# Editing a minibinder against a MIP18 family-like protein

## The starting design

The starting design was an 89-residue helical minibinder, and its target was a MIP18 family-like domain-containing protein from Thermoproteota. All structures and binding outcomes described here were predicted by computer, and none came from an assay.

Target sequence: MSSEDVKKKIIDLLKTVYDPEIPINIYDLGLVYNIEVEGNTINVTLGLTTPFCPMAFMVVQQAEHILKQSFPDKEIKVNLDLERIWNPQMMTEEGRRLFKILYGYDPAEKTA

Starting binder sequence: SRRKRGMLMMAAIILRAHGLGLSTFRRLRRDLIREEPRAEELFEEAAGGEDVDDVLEELLDEAEEFASAFREVSPEKFKRLVLRNFFGQ

Three parts of the binder met the target. In helix 1, M7, M9, M10 and I13 covered a hydrophobic patch around target F52 and F57. A loop carrying E65, F66, S68, A69 and F70 lay along the target helix from F57 to E64 and formed a backbone hydrogen bond with L80 in a target strand. In helix 5, L81, N85 and F86 gathered around target F52, while R84 hydrogen-bonded to the backbone of target L82 and E83.

Each variant was built on and compared with the template, meaning the best design so far.

## F to H at position 66

Binder F66 rested against target F57, M58 and Q61. With histidine there, predicted affinity was lower, and no reliable binding pose emerged. The smaller, more polar ring may have supplied too little hydrophobic contact in this setting.

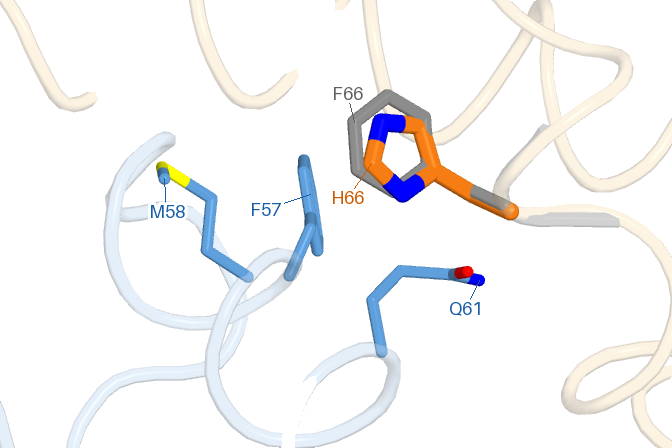
F to H at position 66, with the old side chain in gray, the new one in orange and target F57, M58 and Q61 in blue. Throughout, dashed lines are the polar contacts of just the one model drawn; the discussion ignores those that don't recur across predictions.

## E to R at position 65 and E to I at position 72

In the binder loop, E65 lay against target Q61, and E72 grazed target N79. Replacing them with arginine and isoleucine was predicted to impair binding. The variant could not be placed with confidence. The loop's shift toward positive charge may have mattered, but neither edit was tested alone.

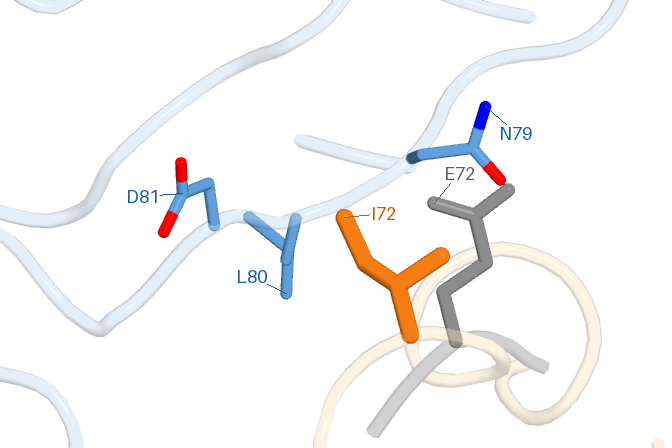
E to I at position 72, beside target N79, L80 and D81.

## F to L at position 66 and E to A at position 72

Leucine replaced the ring lying on target F57, M58 and Q61, and alanine replaced the glutamate near target N79. This variant ranked worse, and its position on the target was uncertain. Leucine is hydrophobic but lacks a flat aromatic face, which may have suited target F57.

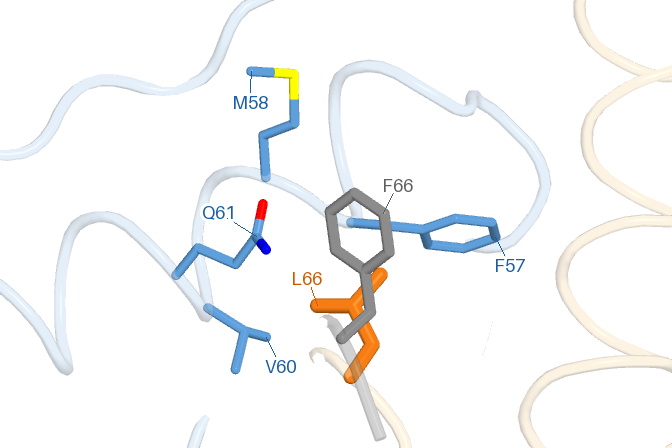
F to L at position 66, with target F57, M58, V60 and Q61.

## M to I at position 10

Binder M10 reached among target P51, F52, F57 and L82. Isoleucine was predicted to destabilize the complex and gave no dependable pose. Its branch next to the backbone probably fitted this space less well than the flexible methionine chain.

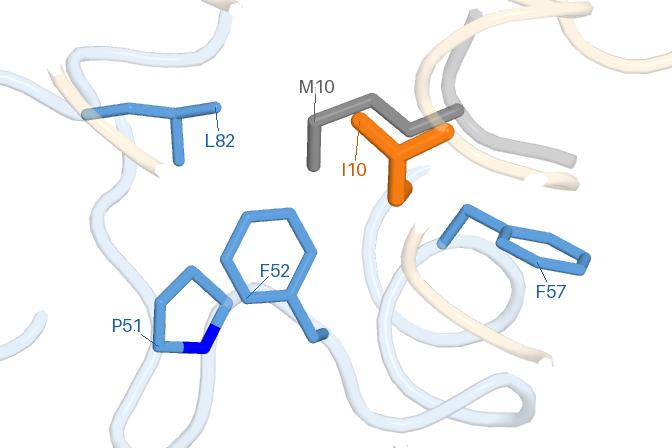
M to I at position 10, among target P51, F52, F57 and L82.

## E to D at position 72

This edit kept the charge but shortened the side chain that skimmed target N79. It was expected to reduce affinity. The binding geometry was unresolved, and so faint an original contact did not explain the result.

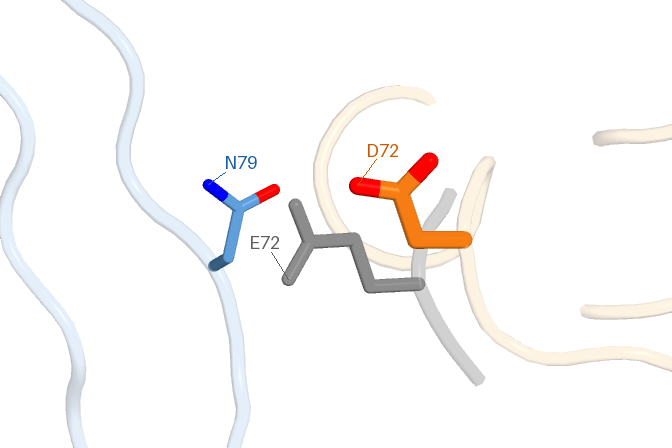
E to D at position 72, next to target N79.

## M to R at position 9 and H to Y at position 18

In binder helix 1, M9 touched target F57, whereas H18 had no consistent target partner. The variant with arginine and tyrosine ranked worse and lacked a convincing pose. A charge beside the hydrophobic patch was a plausible cause, although the tyrosine could also have contributed.

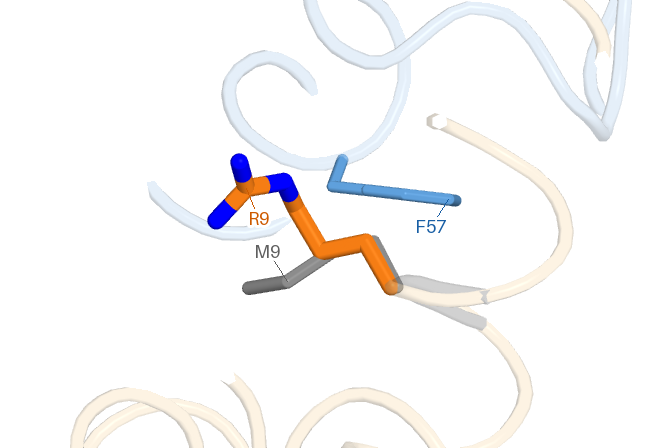
M to R at position 9 near target F57, with the variant laid onto the template's pose.

## R to A at position 3 and F to L at position 66

Alanine replaced binder R3, which brushed target F52, and leucine again replaced the ring on target F57, M58 and Q61. Predicted affinity was lower, with no trustworthy pose. Both leucine variants were consistent with a preference for a ring at position 66, but each carried a second edit.

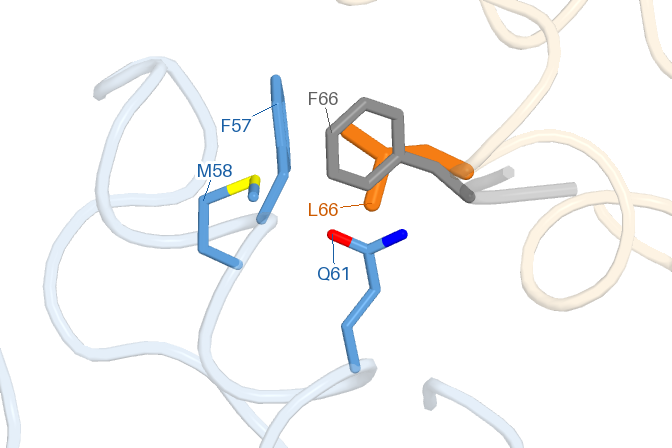
F to L at position 66, facing target F57, M58 and Q61.

## M to V at position 10

Valine took the place of the methionine that contacted target P51, F52, F57 and L82. The edit was predicted to impair binding and left the binder's placement in doubt. Like isoleucine, valine branches early and favors helices less than methionine does, so reach, shape or helix stability may have suffered.

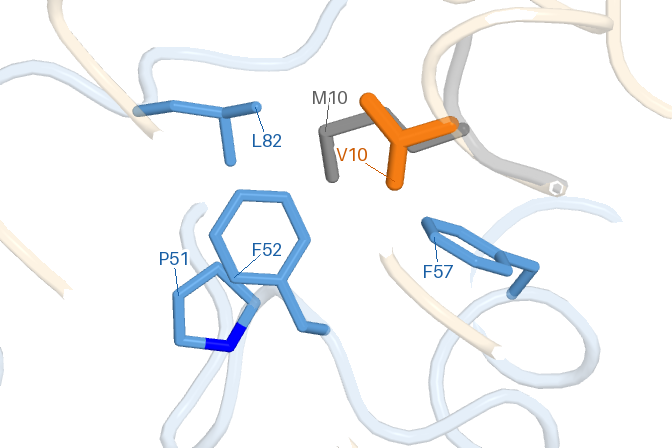
M to V at position 10, with target P51, F52, F57 and L82.

## L to A at position 81 and N to H at position 85

The template was still the starting design, whose L81 touched target F52 and L82 and whose N85 touched target F52. Together, alanine and histidine were predicted to stabilize the complex, and this variant became the template.

A81 kept the leucine's partners, while H85 lay against target P51 and F52 and hydrogen-bonded to the backbone of target L82. Binder A69 traded its backbone hydrogen bond with target L80 for one with target E64. The histidine may have anchored helix 5 while the alanine made room, though their contributions were not separated.

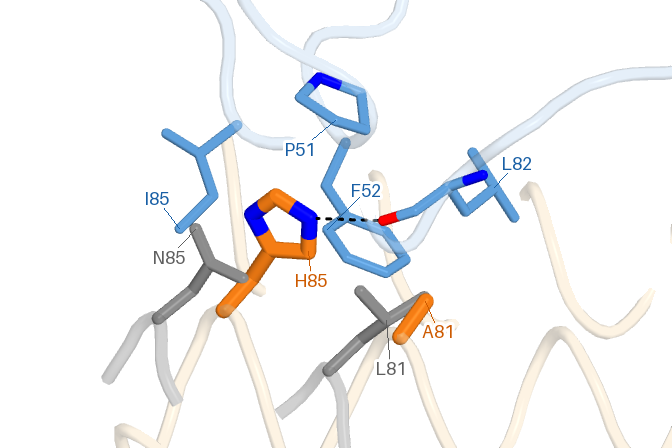
L to A at position 81 and N to H at position 85, with target P51, F52, L82 and I85.

## A to L at position 81 and H to T at position 85

Leucine returned in place of the alanine on target F52 and L82, and threonine replaced the histidine engaging target P51, F52 and L82. The pair ranked worse. L81 now touched target P51 and F52, while T85 kept only target F52. Losing the hydrogen bond to target L82 was a likely cost, even though binder A69 regained its bond to target L80.

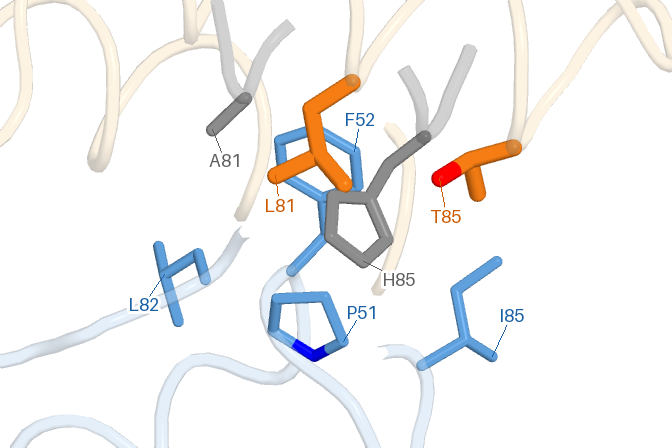
A to L at position 81 and H to T at position 85, with target P51, F52, L82 and I85.

## F to V at position 66 and F to A at position 86

Smaller side chains replaced binder F66, on target F57, M58 and Q61, and binder F86, on target F52. Predicted affinity was far lower, and no credible pose remained. Stripping aromatic surface from both sites probably removed too much packing.

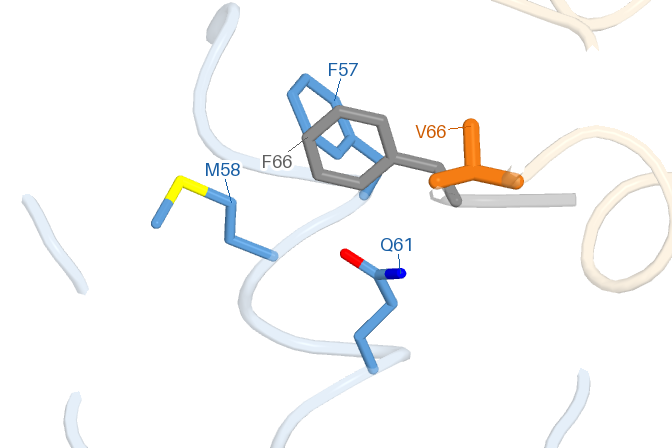
F to V at position 66, beside target F57, M58 and Q61.

## F to H at position 66 and E to S at position 72

In the template, F66 still contacted target F57, M58 and Q61, and E72 now lay along target K77, V78 and N79. Histidine and serine together were expected to enhance affinity, and both were carried forward.

H66 stayed on target F57 and hydrogen-bonded to target Q61. S72 touched target N79 and hydrogen-bonded to the backbone of target L80. Binder A69 gained contact with target F57, while binder M9 and M10 lost it. Since histidine alone had ranked worse in the starting design, its effect probably depended on the serine, the edited helix 5, or both.

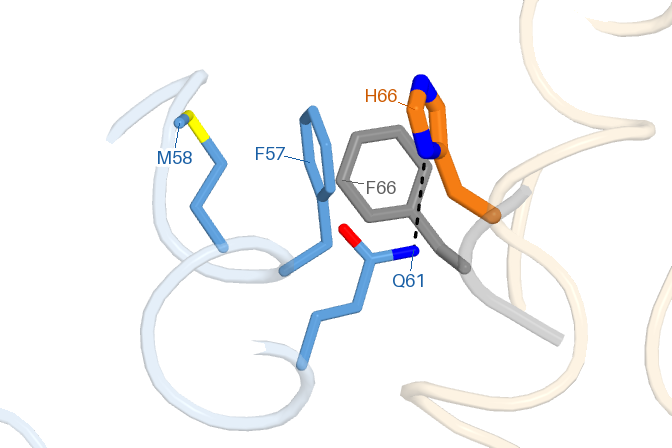
F to H at position 66, with target F57, M58 and Q61.

## R to V at position 2 and R to F at position 3

Binder R2 formed a salt bridge with target E21 and touched target P54, while R3 only just reached target F52. Valine and phenylalanine were predicted to destabilize the complex. F3 settled against target T50, F52 and C53, but V2 made no lasting contact. The added packing apparently did not make up for the lost arginines.

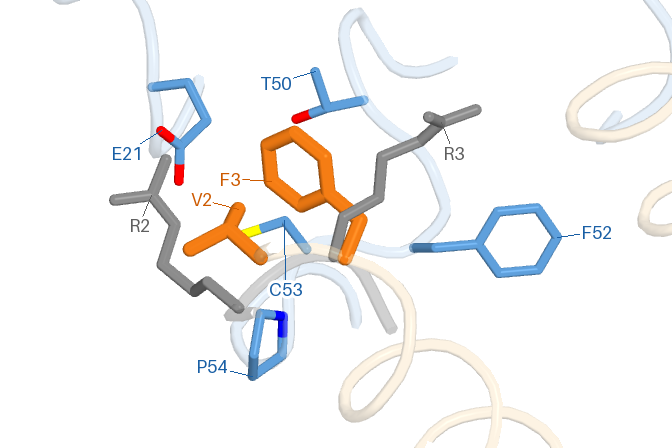
R to V at position 2 and R to F at position 3, with target E21, T50, F52, C53 and P54.

## I to P at position 13

Binder I13, in helix 1, leaned on target F57. The proline variant ranked better and became the template.

P13 itself had no consistent target contact. Elsewhere, binder R71 gained a salt bridge with target E64, binder R80 reached target E83, and binder M10 left target P51. Proline tends to bend or break helices and may have changed how the binder sat, but the local contacts did not explain the gain.

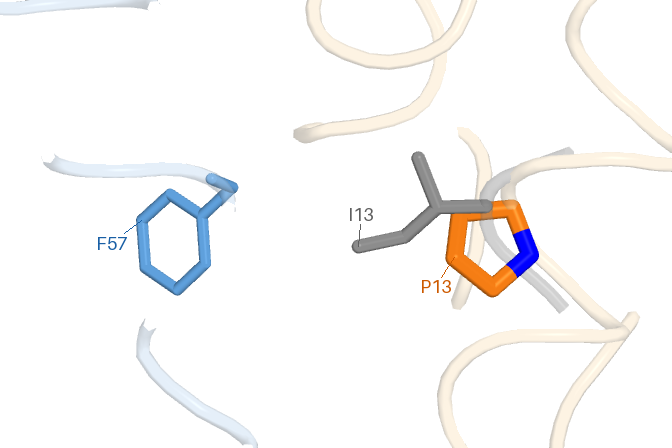
I to P at position 13, near target F57.

## R to K at position 71

Lysine kept the positive charge of the arginine that paired with target E64. Predicted affinity was essentially unchanged, and the template retained arginine. K71 had no stable target partner, which suggested that the salt bridge contributed little, as is common for exposed ion pairs.

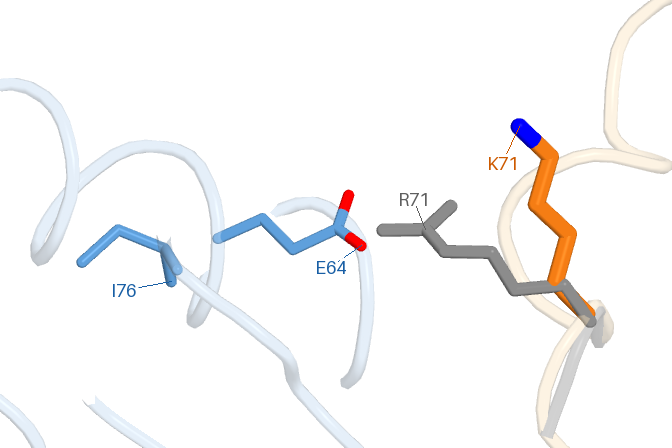
R to K at position 71, with target E64 and I76.

## A to V at position 81

Binder A81 now sat against target L82 and E83. Valine was expected to reduce affinity sharply. It kept those partners and added target F52, but binder R80 lost its packing against target E83. The branched side chain may have crowded a close fit or strained helix 5.

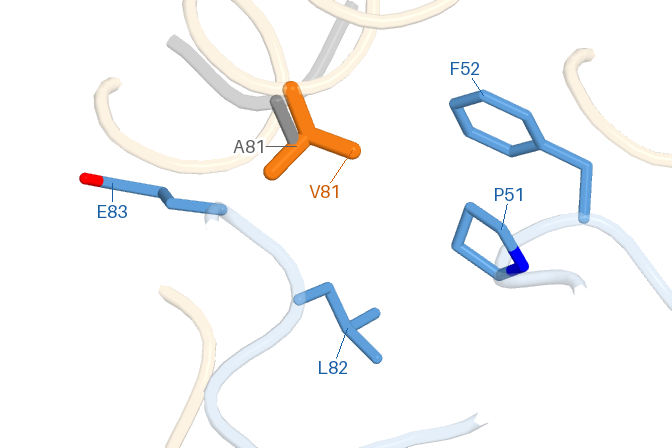
A to V at position 81, among target P51, F52, L82 and E83.

## A to V at position 69 and R to I at position 71

Binder A69 nestled against target F57 and V60, and R71 paired with target E64. Valine and isoleucine were predicted to impair binding severely.

V69 moved to target Q61 and E64, while I71 took up target F57, V60 and L80. Binder F70 lost target F57 and L80, and binder S72 lost its hydrogen bond. The loop appeared to have slipped, perhaps because the new hydrophobic residue competed for the place of F70.

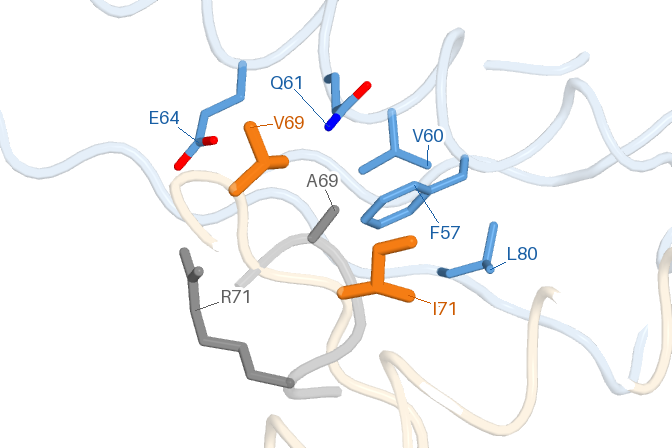
A to V at position 69 and R to I at position 71, with target F57, V60, Q61, E64 and L80 and the old binder laid onto the new pose.

## The final design

The best design ranked far better than the start. It carried I to P at position 13, F to H at position 66, E to S at position 72, L to A at position 81 and N to H at position 85.

Final binder sequence: SRRKRGMLMMAAPILRAHGLGLSTFRRLRRDLIREEPRAEELFEEAAGGEDVDDVLEELLDEAEEHASAFRSVSPEKFKRAVLRHFFGQ

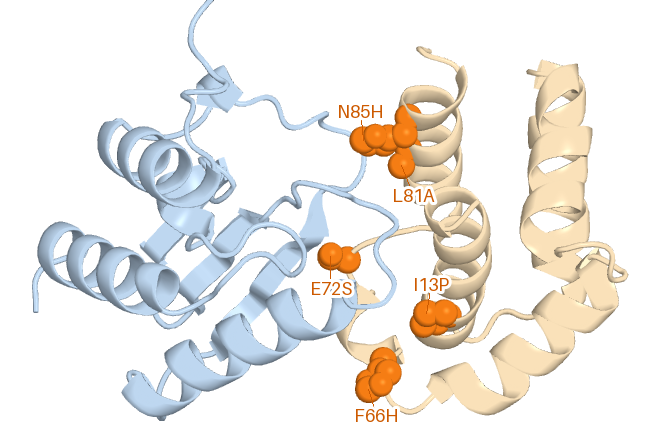
The whole final complex, with the target in pale blue, the binder in pale orange and side chains that differ from the start as orange spheres.

## What this target wants from a binder

The predictions favored hydrophobic cover for target F52 and F57. Binder M7, M10, F78, V82, H85 and F86 surrounded the former, and binder H66, A69 and F70 met the latter. In the starting design, flexible methionine was preferred at position 10 over isoleucine or valine. Every template kept a ring at position 66, although which ring ranked better depended on the other edits.

They also favored polar groups that could reach the target backbone, with S72 bonding to target L80 and H85 to target L82, though each arrived with another edit. Position 81 did best with a small alanine, and the same may hold for position 69. Position 71 accepted arginine or lysine, and position 13 favored proline for unclear reasons.

The predictions argued against branched side chains at position 81, removing the rings at positions 66 and 86 together, and making positions 69 and 71 both more hydrophobic. Extra hydrophobic contact repeatedly ranked worse when existing interactions were lost along the way.